The surface this nanobody covered on the ribosomal silencing factor RsfS, from Nitrospirales, was a largely hydrophobic patch of strands, bordered by helices and loops. All structures and binding outcomes described here were computed, and none was measured.

Target sequence: MNPRSKALEAAQAAIETKARDIVIFEVGELTTIADYMVICSAQSHRQVQAVMRHVENRLKNLKTLPQSIEGTEAAVWILMDYGDIMVHIFTNDIREYYGLDSVWGDAPSQVFENEPSTMAAGRTMG

Starting nanobody: QVQLVESGGGLVQAGGSLRLSCAASGSISSMSTMGWYRQAPGKQRELVAVILYGEFTRYADSVEGRSTISSDNAKNTVYLQLSSLKPEDTAVYYCNAVDLSRGTPLKLGEYWGQGTQVTVSS

In silico complex, binder last:
Amino acid sequence: MNPRSKALEAAQAAIETKARDIVIFEVGELTTIADYMVICSAQSHRQVQAVMRHVENRLKNLKTLPQSIEGTEAAVWILMDYGDIMVHIFTNDIREYYGLDSVWGDAPSQVFENEPSTMAAGRTMG
Amino acid sequence: QVQLVESGGGLVQAGGSLRLSCAASGSISSMSTMGWYRQAPGKQRELVAVILYGEFTRYADSVEGRSTISSDNAKNTVYLQLSSLKPEDTAVYYCNAVDLSRGTPLKLGEYWGQGTQVTVSS
Repeated sequence: MNPRSKALEAAQAAIETKARDIVIFEVGELTTIADYMVICSAQSHRQVQAVMRHVENRLKNLKTLPQSIEGTEAAVWILMDYGDIMVHIFTNDIREYYGLDSVWGDAPSQVFENEPSTMAAGRTMG
Repeated sequence: QVQLVESGGGLVQAGGSLRLSCAASGSISSMSTMGWYRQAPGKQRELVAVILYGEFTRYADSVEGRSTISSDNAKNTVYLQLSSLKPEDTAVYYCNAVDLSRGTPLKLGEYWGQGTQVTVSS
């Protein structure tokens, strides 16, 4: 499965577990770390873990396994490293504190909105 | 267990430069983020710069264009180069690191140094 399809499937899994502020950044022209970064927020550490499990299960059913998953114990920031994509799952406060969205402000991005949009102001350039 | 020790602070004239160093007792390549925060008297601690995955950098607006964060894995050290210093940059500067492989429920594996004083005279 190509990297873009992996990122879209991860985002879809995040939507299905009601994660919020879901964004895919296309970063392959900016870095060698990954082709895509998928970033989303959850309201509690339990929801962070649920999003992680659903992303993992969805991609596993498509024969895609992570190289590592970090942060599962604290569950306020989980990183799922698939090599060609990275999935970041945060609690809202931790996402704001580190401001990852602004790190990739120059990259093409796609926002996935859940309805209704109680729009948390993202830290993107808008 | 992981210890961070800052150095390189001191007194400098406005317009001058300093290089802060943060030496880690463990491998910095295992850290998801490393960064610098500062606290001026009577103010809250604020971000100065952070480096994610050893590559992606973020800077506070107040130091954008005047600072560079970098790391040296061989020395387990992260650096903050500050230039064009202003009296407003006077603060205690703290090193911070996060290791996502460590932590307990609801608590990041986060580490702080004891701080180094930077004083910028007009």

Residues are numbered sequentially along each chain, not by an antibody scheme. Each variant was made from, and compared with, the working design, meaning the best one so far.

The short version for binder Tyr53 to Leu was likely much worse binding. In CDR2, the tyrosine had rested against target Ile33, Leu79 and His88 and hydrogen-bonded to His88. The variant could not be placed reliably, but leucine lacks both ring and hydroxyl, which probably mattered in this background.

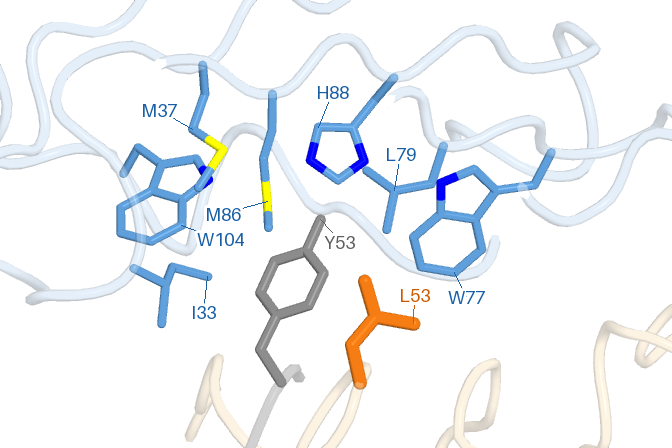
Tyr53 to Leu is shown with the old side chain gray, the new one orange and target residues, including Ile33, Leu79 and His88, blue. Throughout, dashed lines are the polar contacts of just the one model drawn; the text counts only contacts that most of the models share.

Mutating Pro105 to Tyr and Lys107 to Phe was predicted to make the nanobody bind far worse. Both CDR3 residues had only grazed target Ala74, the proline also Glu73. No dependable pose emerged, and such light contacts did not explain the loss.

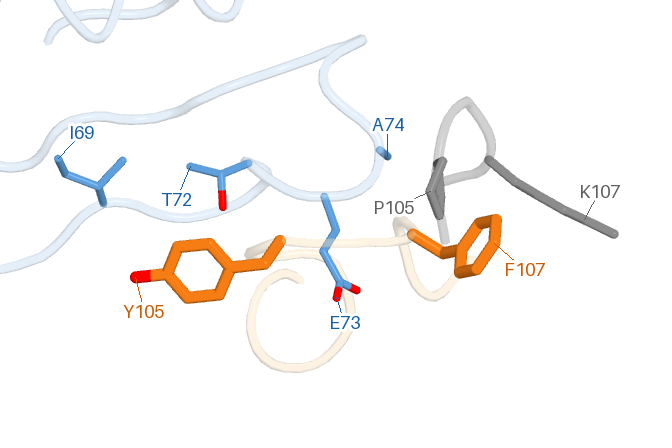
Pro105 to Tyr and Lys107 to Phe are laid onto the earlier pose beside target Glu73 and Ala74.

With Tyr53 to Phe and Glu55 to Phe, predicted affinity fell. Phenylalanine could not reproduce their respective hydrogen bonds to target His88 and Thr31. Either loss might have contributed, though the new arrangement was uncertain.

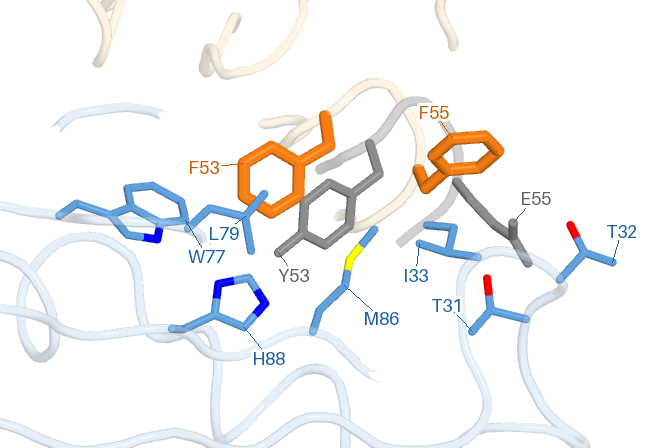
Tyr53 to Phe and Glu55 to Phe appear with target Thr31, Ile33 and His88.

The variant with Tyr53 to Gly and Arg58 to Met was likely far looser than the working design. It removed the tyrosine ring along with an arginine that had touched target Gly99 and Val103 and hydrogen-bonded to Ser102. It gave no trustworthy pose, and the two effects could not be separated.

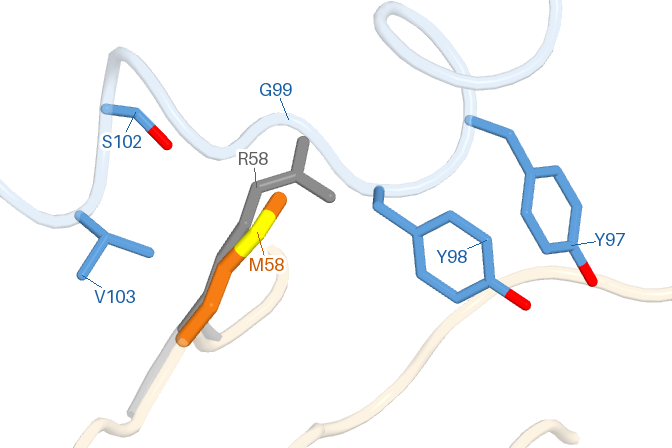
Arg58 to Met is laid onto the earlier pose near target Gly99, Ser102 and Val103.

For Lys107 to Gly, the verdict was likely much worse binding. The lysine had merely brushed target Ala74, so contacts offered little explanation. Glycine may have made CDR3 too flexible here, in keeping with the variant's uncertain placement.

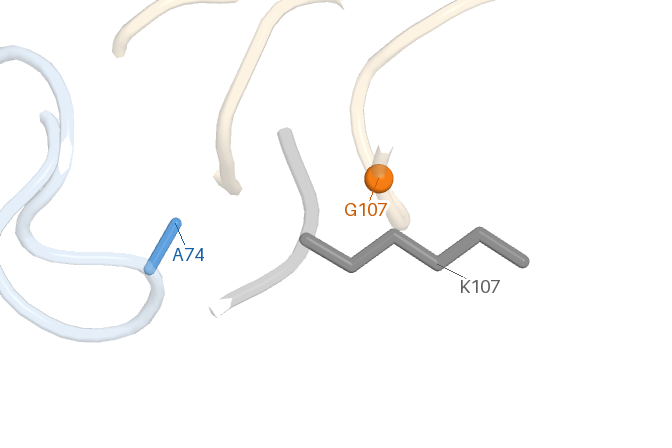
Lys107 to Gly is laid onto the earlier pose next to target Ala74.

Ser32 to Ala made the nanobody bind better in the prediction, and was carried forward. Neither side chain at this CDR1 position touched the target steadily. Elsewhere, binder Leu52 gained contact with target Trp104, while binder Arg58 lost target Val103. The benefit may have been indirect, through loop shape.

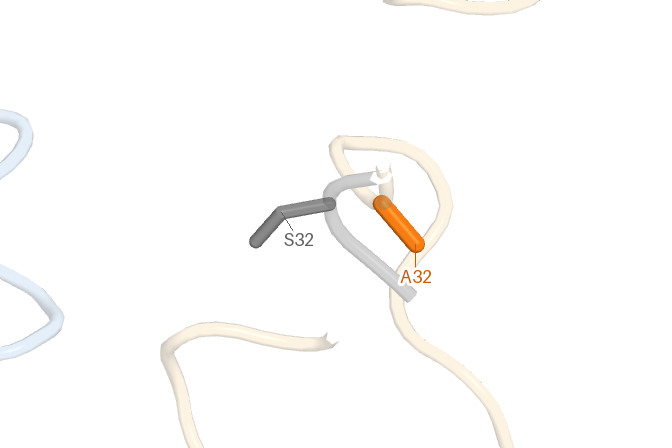
Ser32 to Ala is shown with no target residue close enough to draw.

With Val98 to Leu and Leu100 to Val in the binder, expected affinity dropped sharply. Val98 had sat against target Trp77 and Tyr98. Leu100 had met target Glu70, Trp77 and Leu79, with a backbone hydrogen bond to Gly71. The swap preserved hydrophobicity yet gave no reliable pose, suggesting that shape mattered at one or both positions.

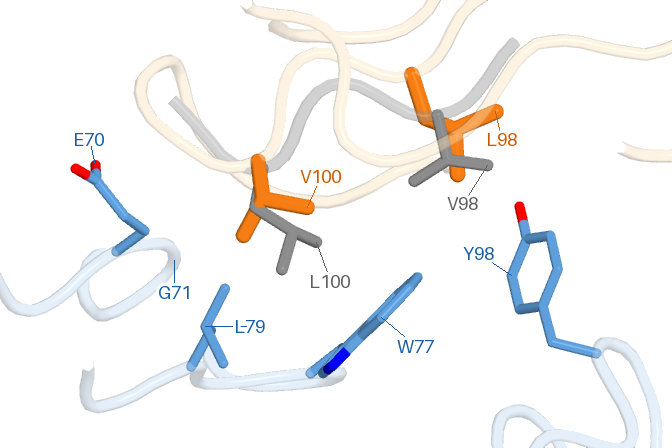
Val98 to Leu and Leu100 to Val appear with target Glu70, Trp77, Leu79 and Tyr98.

Glu55 to Gln likely left the binder far looser than the working design. Glutamate had hydrogen-bonded to target Thr31 and leaned on Ile33. Glutamine lay against target Trp77 instead, and binder Tyr53 lost target Ile33. Since the two side chains are similar in size, the carboxylate probably helped set the binder's position.

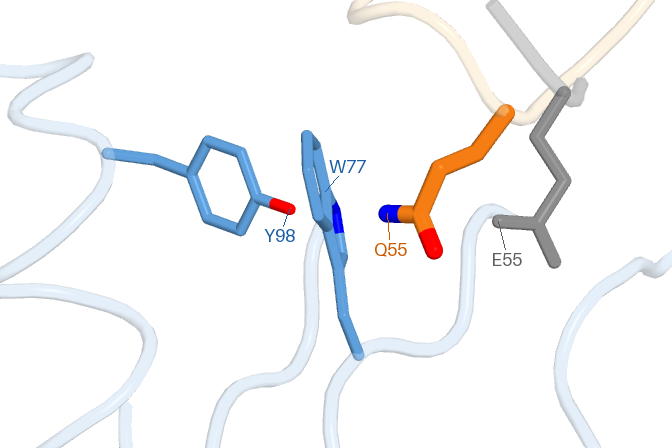
Glu55 to Gln is shown near target Trp77 and Tyr98, with the old binder laid onto the new pose.

In short, Leu108 to Asn meant likely much worse binding. This CDR3 leucine had nestled among target Val76, Trp77 and Tyr98. The variant's pose was unresolved, but a polar amide presumably suited those hydrophobic neighbors poorly.

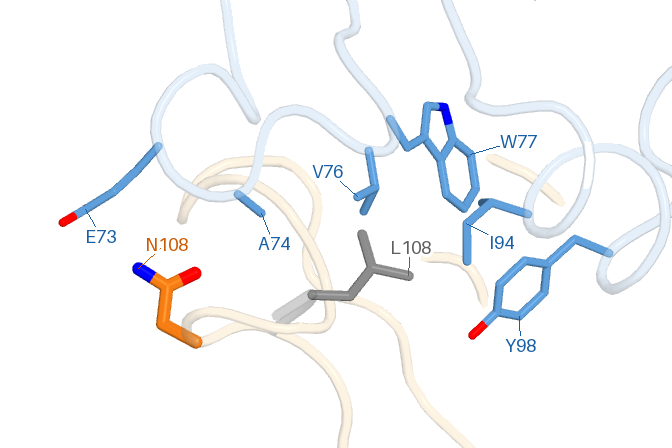
Leu108 to Asn is laid onto the earlier pose among target Val76, Trp77 and Tyr98.

Together, binder Thr33 to Leu and Leu106 to Gly were predicted to improve binding, and both were kept. Leu33 retained the contact with target Trp77 and reached Tyr98. Gly106 gave up target His45 but preserved the backbone hydrogen bond to Ala74. Better coverage of the aromatic rings was a plausible cause, although neither mutation was tested alone.

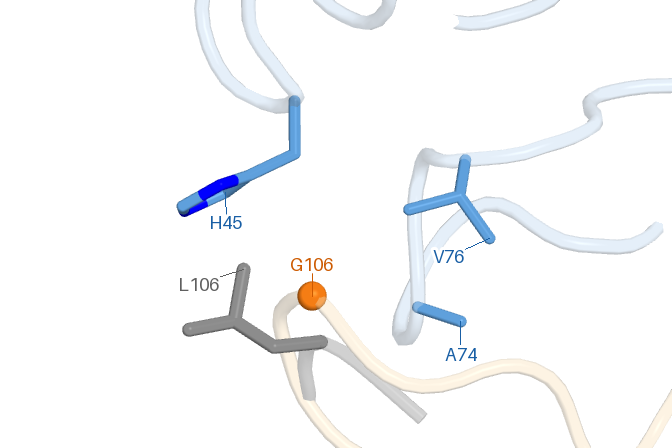
Leu106 to Gly appears with target His45, Ala74 and Val76.

With Lys107 to Asn, computed affinity rose, and the mutation joined the working design. Lysine had skimmed target Ala74 and Val76, and asparagine skimmed only Ala74, so the effect seemed indirect. Binder Met31, Leu33 and Tyr53 picked up target Leu79, Leu100 and Met37, respectively. Meanwhile, binder Ala32 and Leu52 left target Trp77, and Tyr53 left target Leu79.

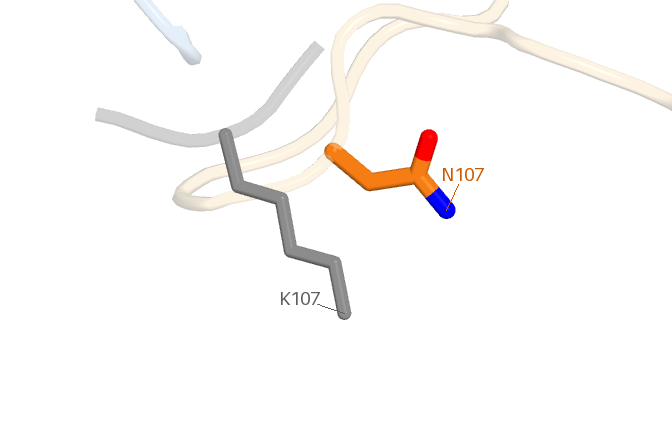
Lys107 to Asn is shown with no target residue near enough to include.

The Glu55 to Trp variant was likely much looser than the working design. Tryptophan touched target Thr31 and Ile33 but lacked the hydrogen bond to Thr31, and binder Leu33 lost target Leu100. Bulk apparently could not replace the polar interaction.

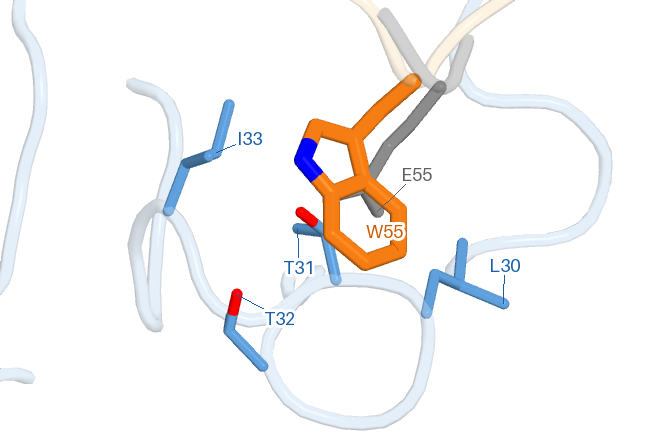
Glu55 to Trp appears beside target Leu30, Thr31, Thr32 and Ile33.

The outlook for binder Leu33 to Met with Phe56 to Asn was likely worse binding. Methionine kept target Trp77 and Tyr98 but lost Leu100. Asparagine kept target Trp104 and hydrogen-bonded to Thr31, but lost Val103. Binder Glu55 gained hydrogen bonding to target Thr32, and binder Leu52 reached target Leu100, yet these gains seemingly did not repay the lost hydrophobic packing.

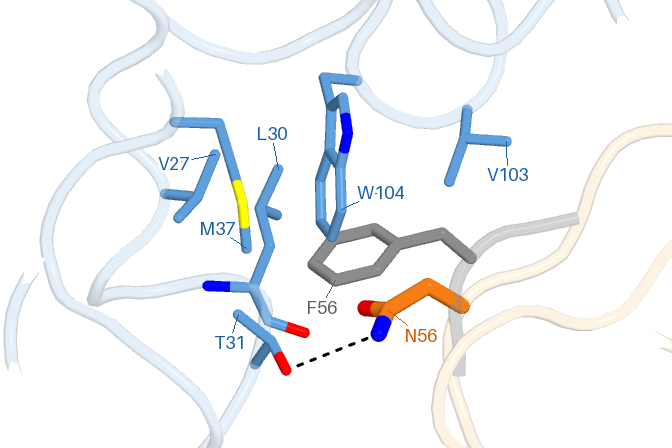
Phe56 to Asn appears with target Thr31, Val103 and Trp104.

Glu55 to His with Thr104 to Ile made the nanobody bind far worse, as modelled. Histidine stayed against target Ile33 without the bond to Thr31, while binder position 104 still only grazed target Glu73 and Ala74. Other contacts shifted both ways, but the missing hydrogen bond echoed the earlier Glu55 replacements.

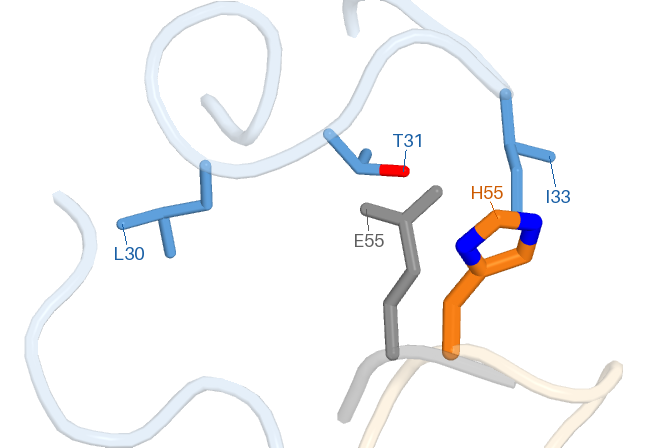
Glu55 to His is shown near target Leu30, Thr31 and Ile33.

With Tyr53 to Leu and Pro105 to Phe, predicted affinity rose, and both were carried forward. Leu53 kept target Ile33 but gave up Met37, Trp104 and the hydrogen bond to His88. Phe105 exchanged proline's contact with target Glu73 for His45 and Ala75. Among other shifts, binder Ala32 and Leu52 regained target Trp77, and binder Tyr37 met target Tyr97. Tyr53 to Leu had fared badly alone, so the new ring, the intervening mutations or both may have compensated.

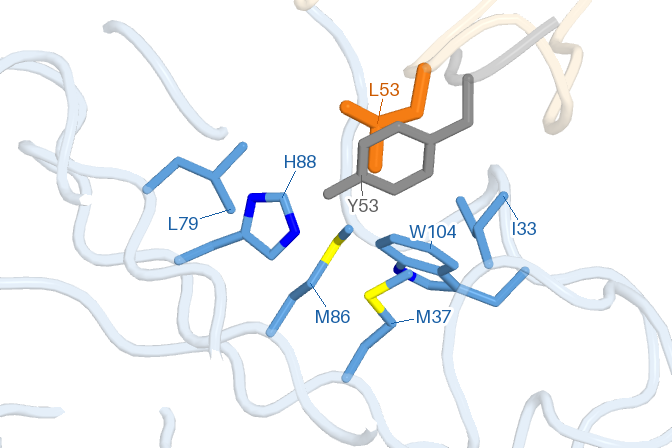
Tyr53 to Leu appears with target Ile33, Met37, His88 and Trp104.

Leu52 to Val left the binder likely on par with the working design, and was not kept. Leucine had touched target Trp77, Leu100 and Trp104, whereas valine touched Val103. This hydrophobic stretch seemed to accommodate either.

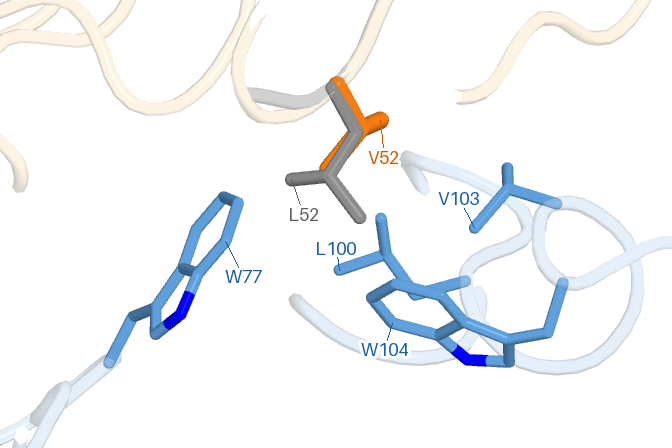
Leu52 to Val is shown among target Trp77, Leu100, Val103 and Trp104.

The best design overall carried Ser32 to Ala, Thr33 to Leu, Tyr53 to Leu, Pro105 to Phe, Leu106 to Gly and Lys107 to Asn. It was predicted to bind far better than the start, with a confidently modelled interface.

Final nanobody: QVQLVESGGGLVQAGGSLRLSCAASGSISSMALMGWYRQAPGKQRELVAVILLGEFTRYADSVEGRSTISSDNAKNTVYLQLSSLKPEDTAVYYCNAVDLSRGTFGNLGEYWGQGTQVTVSS

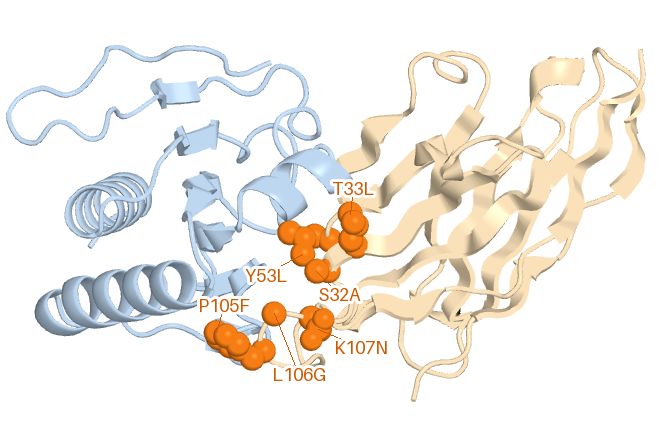
The final complex is shown with the target pale blue, the binder pale orange and side chains that differ from the start as orange spheres.

The predictions favored hydrophobic coverage of target Trp77 and Tyr98, shared among binder Ala32, Leu33, Leu52, Val98, Leu100 and Leu108. In CDR2, they favored Glu55 hydrogen-bonding to target Thr31 and an aromatic Phe56 against target Val103 and Trp104, while position 52 accepted leucine or valine. In CDR3, the preferred combination placed Phe105 against target His45 and Ala75, bonded the Gly106 backbone to target Ala74, and had asparagine at 107.

They disfavored replacing binder Glu55, putting asparagine at 108 or glycine at 107, and swapping the side chains at 98 and 100. Leucine at 53 was favored only in the company of other mutations, so its predicted value depended on the rest of the binder.